# Mutational analysis of an antibody Fv against a Solanoideae S-protein homolog

The target was an S-protein homolog from Solanoideae, with the sequence: MTNASFWNPAITETFISAISQSTPLLDVHCQSRDDDLGVRTLKPGDKFDFSFHRNFLGTTHFYCNFTWGANTTTFDVYYKHESPCKYTGVIATDLYCTWLIEDYAIYLARTHTPSPQDFVFAYTWV

The starting Fv, numbered sequentially along each chain, was: VH: QVQLVQSGAEVKKPGASVKVSCKASGYTFEGELINWMRQAPGQGLEWMGWIPEFQNQTTYADKFQGRVTFTLDTSISTAYMELSRLRSDDTAVYYCARPPNGFLPSPHILHIWGQGTLVTVSS VL: DVVMTQSPLSLPVTLGQPASISCRSSQSLVFSKNKNILHWYLQKPGQSPQLLIYLASNRASGVPDRFSGSGSGTDFTLKISRVEAEDVGVYYCMQQKRQFPTFGQGTKLEIK

Backbone model:
């Protein structure tokens, strides 16, 4: 018996702390319906990443909470409808979403090795 | 060169609504943040709120909550501000403004301003 | 809300002389180490506002070096080393700590 298999491009989320102070540190907590990636604490300059594939139903949804001291924000880091990190056309290649977390905003670059010009404002603290 | 061009002056009666447009020229909306301010005759500037590209993060100043709606139409690089249930004290020049393009701009540094739209509300 | 208080509200100045405008906030505007979320705008007669100084002390592109900003925490100052006729207008300070910016009342600069 033979089963056909097909390749589903990977999605890679990268989070870079550019918070200018070392106390308090940035906490990032990412999860989906099925996975809780735990809290990751980042020093200024640190990064953390994770990769996944879309499920066959197209319902894959990751969201993250970002906290440093009294500052917090929560948003979708991948969702096909309401995230800046999503495929915008034919799904044929890997998707890279690199988030830069700074003192007054969070920026997104949709590339693996971003230069400063690749970052676009995405979210601010609440 | 980047510009924001606003729609023309409007005269409205109390109770009506007004919709002011703010069109980008020299670039297309991409990751944009549009702030809205107003200035009553002879008065200072007042912030009304802002709309980022991801519109679920739209914020309205408390004073305008429930009466103002911001929208973006990225296909024509245009932002809109609609203010309903107008009163005579809504008479003001309305401005849109945004941070500079490119290189990691702070979301609240308002470098680019529209020319202003006078809205007159008279009974 | 953060209340911004400017002084003076009216500033007549002799052409060529220095000018100084004060802005005080009801809360510290320090956001992170050495960053104060305080900006200065000029609205010339009949024009929309234009950015002069951002983050307390940085001149916006195209702004002459006779304009300077200083201050930290709650007290900020905009200085013009030699006032020119084109400097006439209303000067506003603005805080943008978090997402609720507020403006000062404005300082109207006029040539005597």

All structures and binding outcomes described here came from computational prediction, and none was measured.

## The heavy-chain CDR-H3 loop

The first candidate introduced heavy-chain L104->R/S106->G. Neither original residue had assignable contacts, because the starting Fv could not be placed reliably on the target. The pair was predicted to strengthen binding and became the running best. The arginine lay against target E102 and Y107, formed a backbone hydrogen bond with the latter, and hydrogen-bonded to the backbone of target P116, while the glycine only grazed target Y104 and Y107. A long, positive side chain plausibly suited this acidic and aromatic patch, although the mutations were not separated.

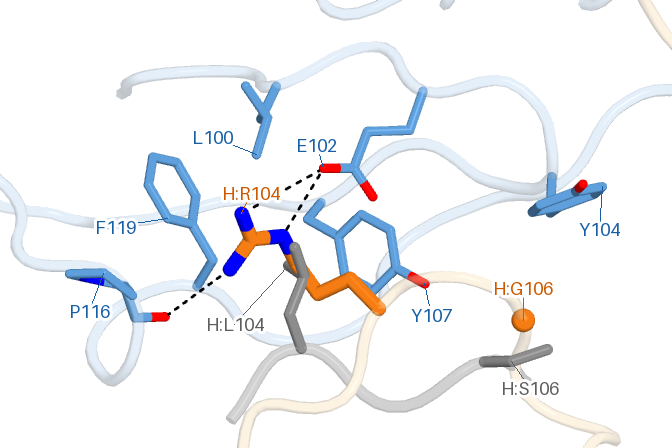
Heavy-chain L104->R/S106->G is shown near target E102, Y104, Y107 and P116, with old side chains gray, new ones orange and target residues blue. These views use one predicted model apiece and draw its polar contacts as dashes; the text goes by what most predictions agree on, which may be fewer bonds.

Heavy-chain F103->L/G106->P replaced that glycine and a phenylalanine that had no consistent partner. Predicted binding strengthened, and both mutations were kept. The leucine met target P116 and the proline met target Y104. Nearby, heavy-chain P105 gained a backbone hydrogen bond to target Y107 and heavy-chain P107 reached target A105, though light-chain S32 lost contacts. Better nonpolar fit, a stiffer loop or both may have been responsible.

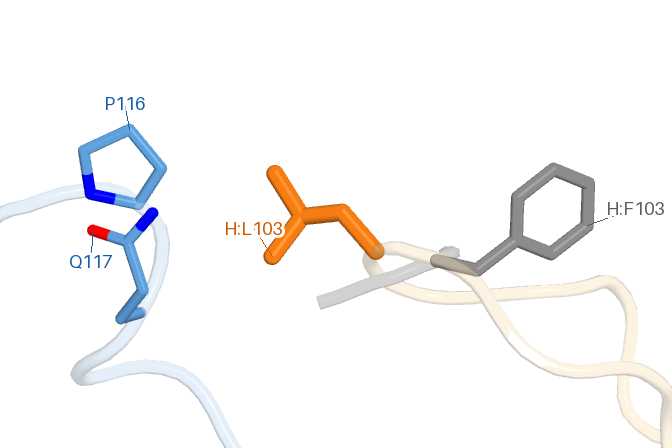
Heavy-chain F103->L is shown beside target P116 and Q117.

Heavy-chain P105->E altered the proline whose backbone bonded to target Y107. This candidate was predicted to weaken binding and was dropped. The bond survived, but heavy-chain R104 lost its packing against target Y107 and its hydrogen bond to target P116, and light-chain F31 left target N71. The proline ring probably helped to position the adjacent arginine.

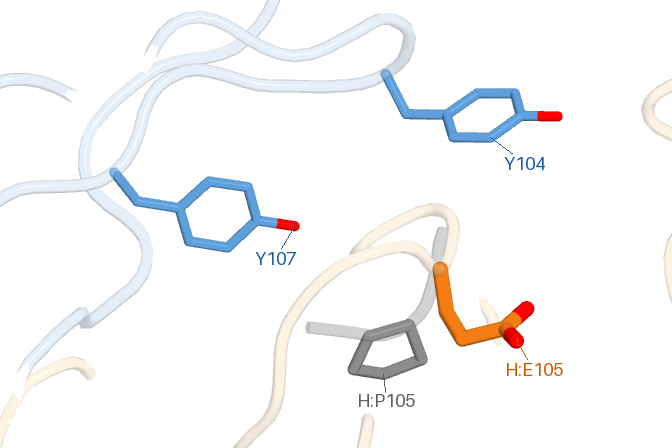
Heavy-chain P105->E is shown with target Y104 and Y107.

Heavy-chain H108->Y enlarged a residue that rested on target Y104. Modelled binding weakened, so the histidine stayed. The tyrosine gave up that contact and merely brushed target T124, suggesting that it fitted poorly in the histidine's place.

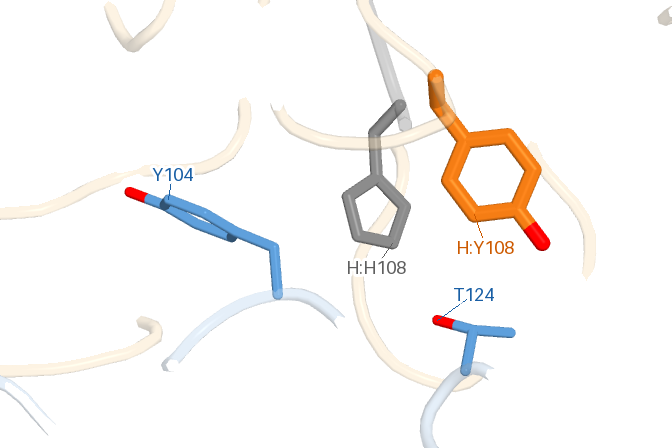
Heavy-chain H108->Y is shown with target Y104 and T124.

Heavy-chain P106->F changed another neighbour of target Y104. It was predicted to weaken binding greatly and was rejected. The phenylalanine still touched that tyrosine, and new contacts included a salt bridge from heavy-chain E53 to target R110. However, heavy-chain W50 and P52 parted from target T124 and F121, respectively, and heavy-chain R104 lost its bond to target P116. Extra bulk or lost rigidity may have shifted the wider interface.

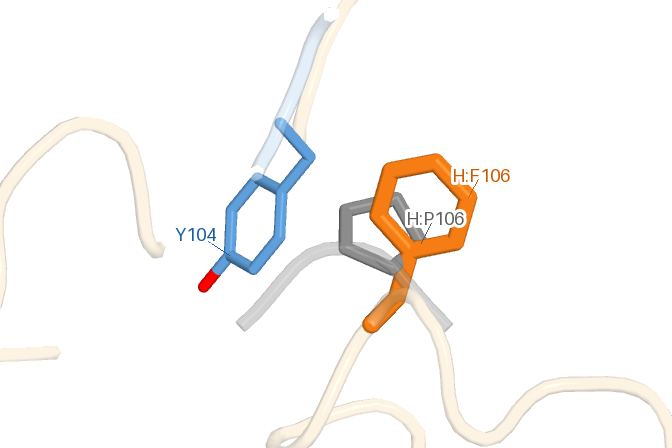
Heavy-chain P106->F is shown against target Y104.

## CDR-H2, the light-chain loops and the flanks of CDR-H3

One candidate combined heavy-chain F54->H/light-chain L55->I. The phenylalanine had lain against target P84, A122 and Y123, whereas the leucine scarcely reached target Y104. Together they weakened predicted binding, and neither was retained. The histidine kept only target P84, while the isoleucine settled against target Y104. Reduced hydrophobic coverage by the histidine was a likely cause, though this pair alone could not establish it.

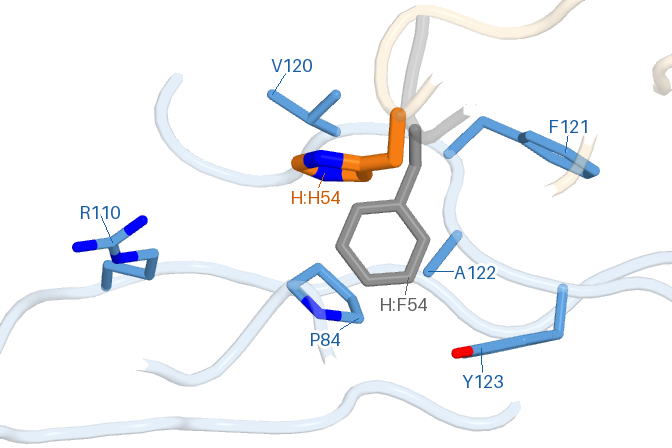
Heavy-chain F54->H is shown among target P84, F121, A122 and Y123.

Light-chain K33->N replaced a lysine whose only contact was a backbone hydrogen bond to target Q21. The mutation was predicted to strengthen binding and entered the running best. Asparagine preserved that bond, nestled against target W68, D103 and Y104, and hydrogen-bonded to the last two. Light-chain S32 also gained bonds to target N71 and the backbone of target W68. The short amide appeared to support a polar network that outweighed the lost contacts of heavy-chain P105 with target Y107 and light-chain F31 with target D103.

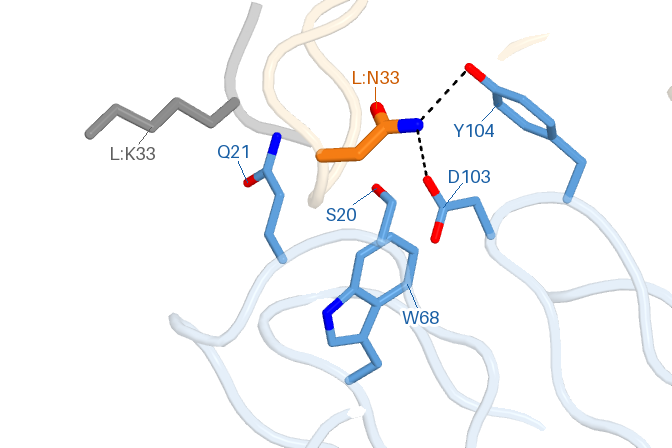
Light-chain K33->N is shown near target Q21, W68, D103 and Y104, with the old binder overlaid on the new pose.

Heavy-chain H108->F revisited the histidine beside target Y104. Predicted binding was essentially unchanged, and the running best stood. The phenylalanine found no stable partner, and light-chain I37 also lost touch with target Y104. The histidine's contact thus seemed dispensable, and the earlier tyrosine penalty may have involved its hydroxyl group.

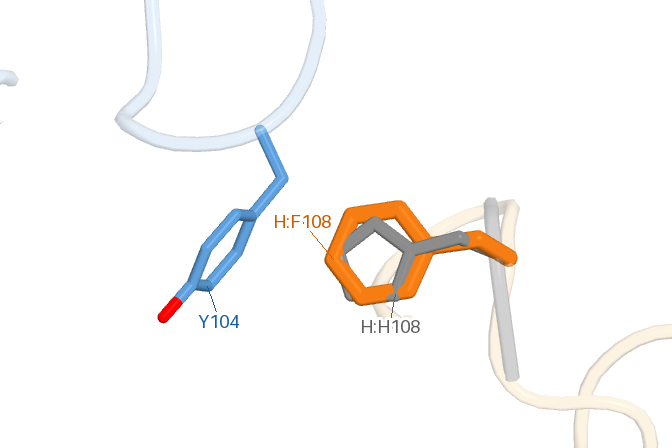
Heavy-chain H108->F is shown with target Y104.

In heavy-chain L103->K/light-chain F31->Y, the leucine had contacted target P116, and the phenylalanine target W68, N71, Y104 and W125. The prediction was for weaker binding, and the pair was discarded. The lysine made no lasting contact, while the tyrosine lost target W125 but hydrogen-bonded to target N71 and the backbone of target D103. Heavy-chain Q57 and R104 and light-chain S32 lost hydrogen bonds. Added polarity may have been unwelcome at either site.

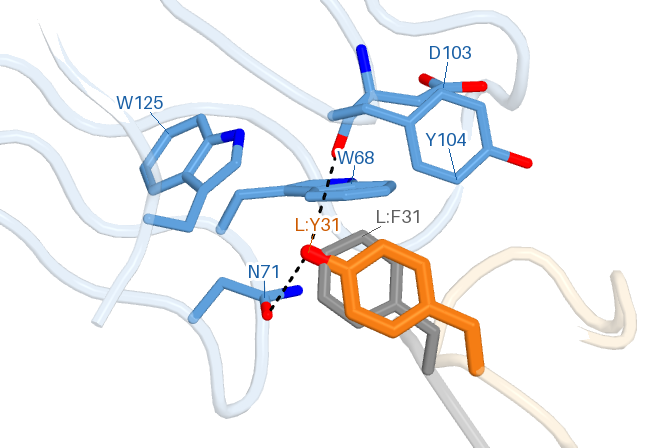
Light-chain F31->Y is shown among target W68, N71, D103, Y104 and W125.

Heavy-chain P52->A trimmed a residue lying against target F121. Binding was predicted to strengthen, and the alanine was carried forward. It maintained that contact, while heavy-chain E30 reached target V120, heavy-chain Q57 moved its hydrogen bond from target Y123 to the backbone of target A122, and heavy-chain P105 regained its bond to target Y107. Removing the ring may have let CDR-H2 settle along this target strand.

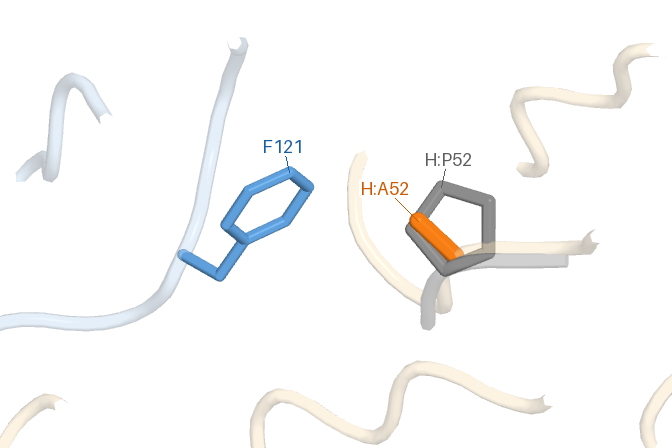
Heavy-chain P52->A is shown beside target F121.

## The surface around target Y104, W68 and Q21

Light-chain L55->I was next examined alone, with the leucine now resting on target Y104. It made no appreciable difference to predicted binding and was not adopted. Isoleucine made the same contact, which pointed to heavy-chain F54->H as the probable liability in the earlier pair.

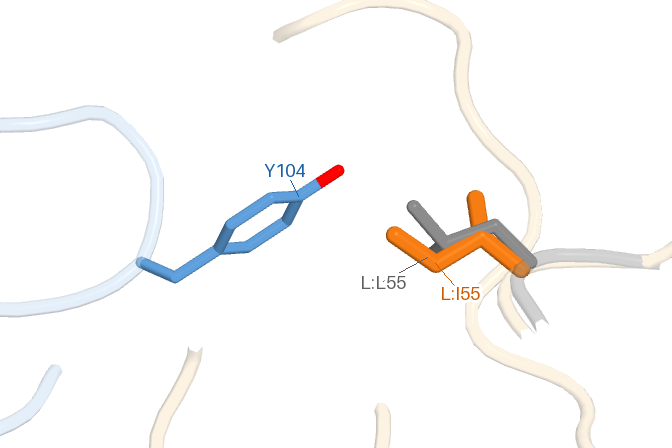
Light-chain L55->I is shown next to target Y104.

Light-chain S32->N exchanged a serine that touched target W68 and hydrogen-bonded to its backbone and to target N71. Computed binding stayed about level, so serine remained. Asparagine preserved both interactions with target W68 but not the bond to target N71, which was apparently not essential.

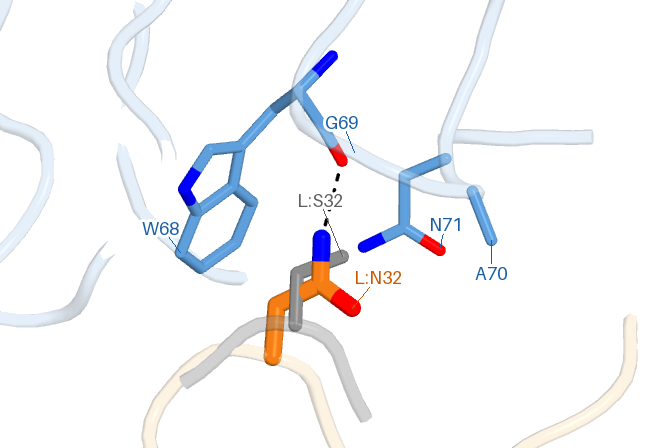
Light-chain S32->N is shown with target W68, G69, A70 and N71.

Heavy-chain P107->I removed a proline seated among target Y104, A105 and F121. The change was predicted to weaken binding and was set aside. Isoleucine held target A105 and F121, but both it and heavy-chain P106 lacked contact with target Y104, and heavy-chain R104 lost its bond to target P116. Hydrophobicity alone seemed unable to replace the loop shape set by proline.

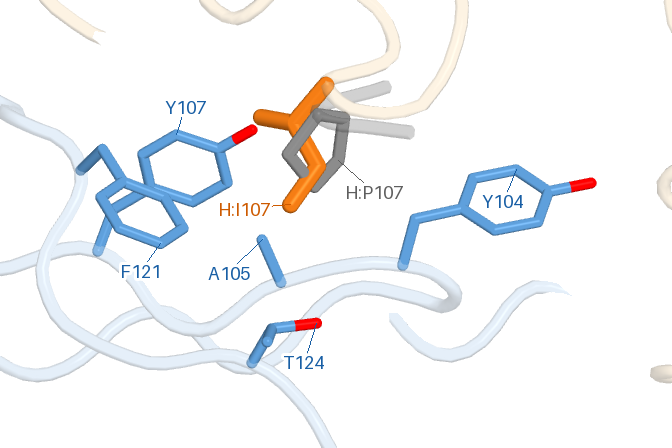
Heavy-chain P107->I is shown among target Y104, A105, Y107 and F121.

Light-chain N34->G stripped the side chain from a residue hydrogen-bonded to target Q21. Binding was predicted to remain much the same, and the running best was left intact. Glycine had no persistent contact, and several other light-chain interactions lapsed. The contacts did not explain why these losses cost so little.

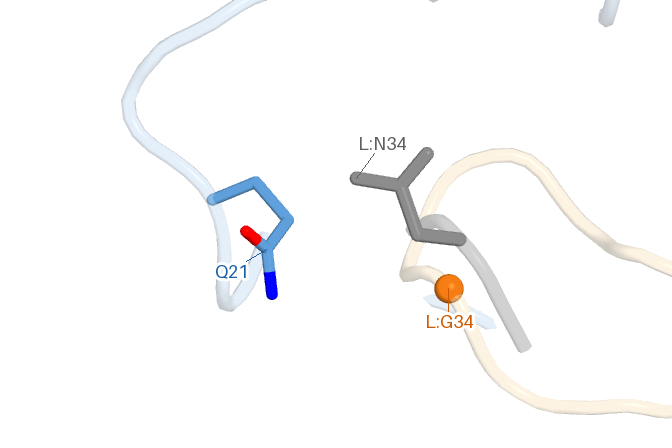
Light-chain N34->G is shown near target Q21.

## CDR-H2 and the target strand from V120 to Y123

Heavy-chain F54->T replaced a ring that by then spanned target P84, L108, F121, A122 and Y123. Weaker binding was predicted, and the mutation was not kept. Threonine packed only against target A122 and hydrogen-bonded to the backbone of target F121, probably too little to repay the lost nonpolar surface.

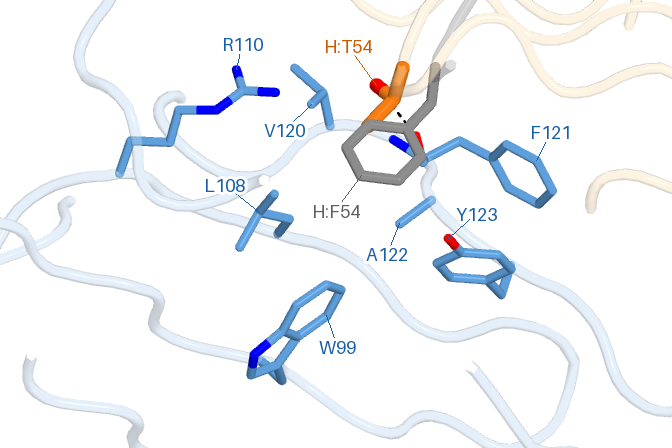
Heavy-chain F54->T is shown with target L108, F121, A122 and Y123.

Heavy-chain F54->I put an aliphatic residue in place of the same broadly contacting ring. This too was predicted to weaken binding, leaving phenylalanine in place. Isoleucine reached only target V120 and A122, and although heavy-chain Q55 picked up target P84, heavy-chain E30 lost target V120. Taken with histidine and threonine, the result suggested that the site preferred a large, nonpolar ring.

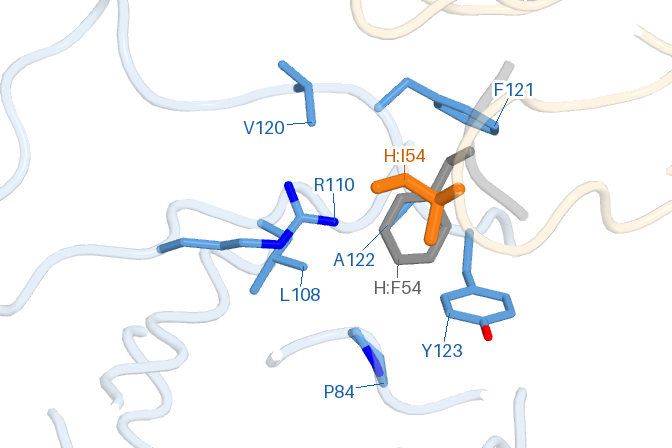
Heavy-chain F54->I is shown with target P84, L108, V120, A122 and Y123.

## The interface as a whole

The best design overall carried heavy-chain P52->A/F103->L/L104->R/S106->P and light-chain K33->N. It had a confidently modelled interface and was predicted to bind far more strongly than the starting Fv.

Its sequence was: VH: QVQLVQSGAEVKKPGASVKVSCKASGYTFEGELINWMRQAPGQGLEWMGWIAEFQNQTTYADKFQGRVTFTLDTSISTAYMELSRLRSDDTAVYYCARPPNGLRPPPHILHIWGQGTLVTVSS VL: DVVMTQSPLSLPVTLGQPASISCRSSQSLVFSNNKNILHWYLQKPGQSPQLLIYLASNRASGVPDRFSGSGSGTDFTLKISRVEAEDVGVYYCMQQKRQFPTFGQGTKLEIK

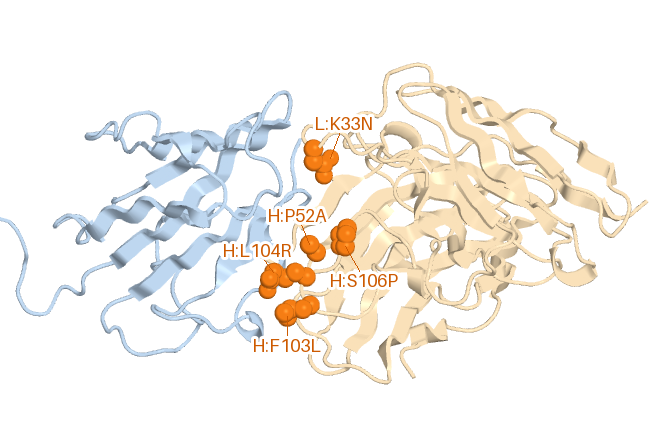
The whole final complex is shown with the target pale blue, the binder pale orange and the side chains that differ from the start as orange spheres.

In CDR-H3, the predictions favored arginine at heavy-chain 104, which ultimately formed a salt bridge with target E102 and lay against target L100 and Y107, and leucine at heavy-chain 103, against target P116 and Q117. Neither was tested alone. They also favored prolines at heavy-chain 105 to 107, probably to hold the loop against target Y104, A105 and Y107.

In CDR-H2, the preferred residues were a small alanine at heavy-chain 52 and a broad phenylalanine at heavy-chain 54, both by target F121. In CDR-L1, a short amide at light-chain 33 suited target D103 and Y104, beside the aromatic packing of light-chain F31. Light-chain 32, 34 and 55 each tolerated the substitution tried, without gain.

The predictions argued against replacing the three prolines, above all with bulk at heavy-chain 106, and against smaller or more polar residues at heavy-chain 54, tyrosine at heavy-chain 108, or added polarity at heavy-chain 103 and light-chain 31 together. A new hydrogen bond or salt bridge generally did not improve predicted binding when it came at the expense of this packing.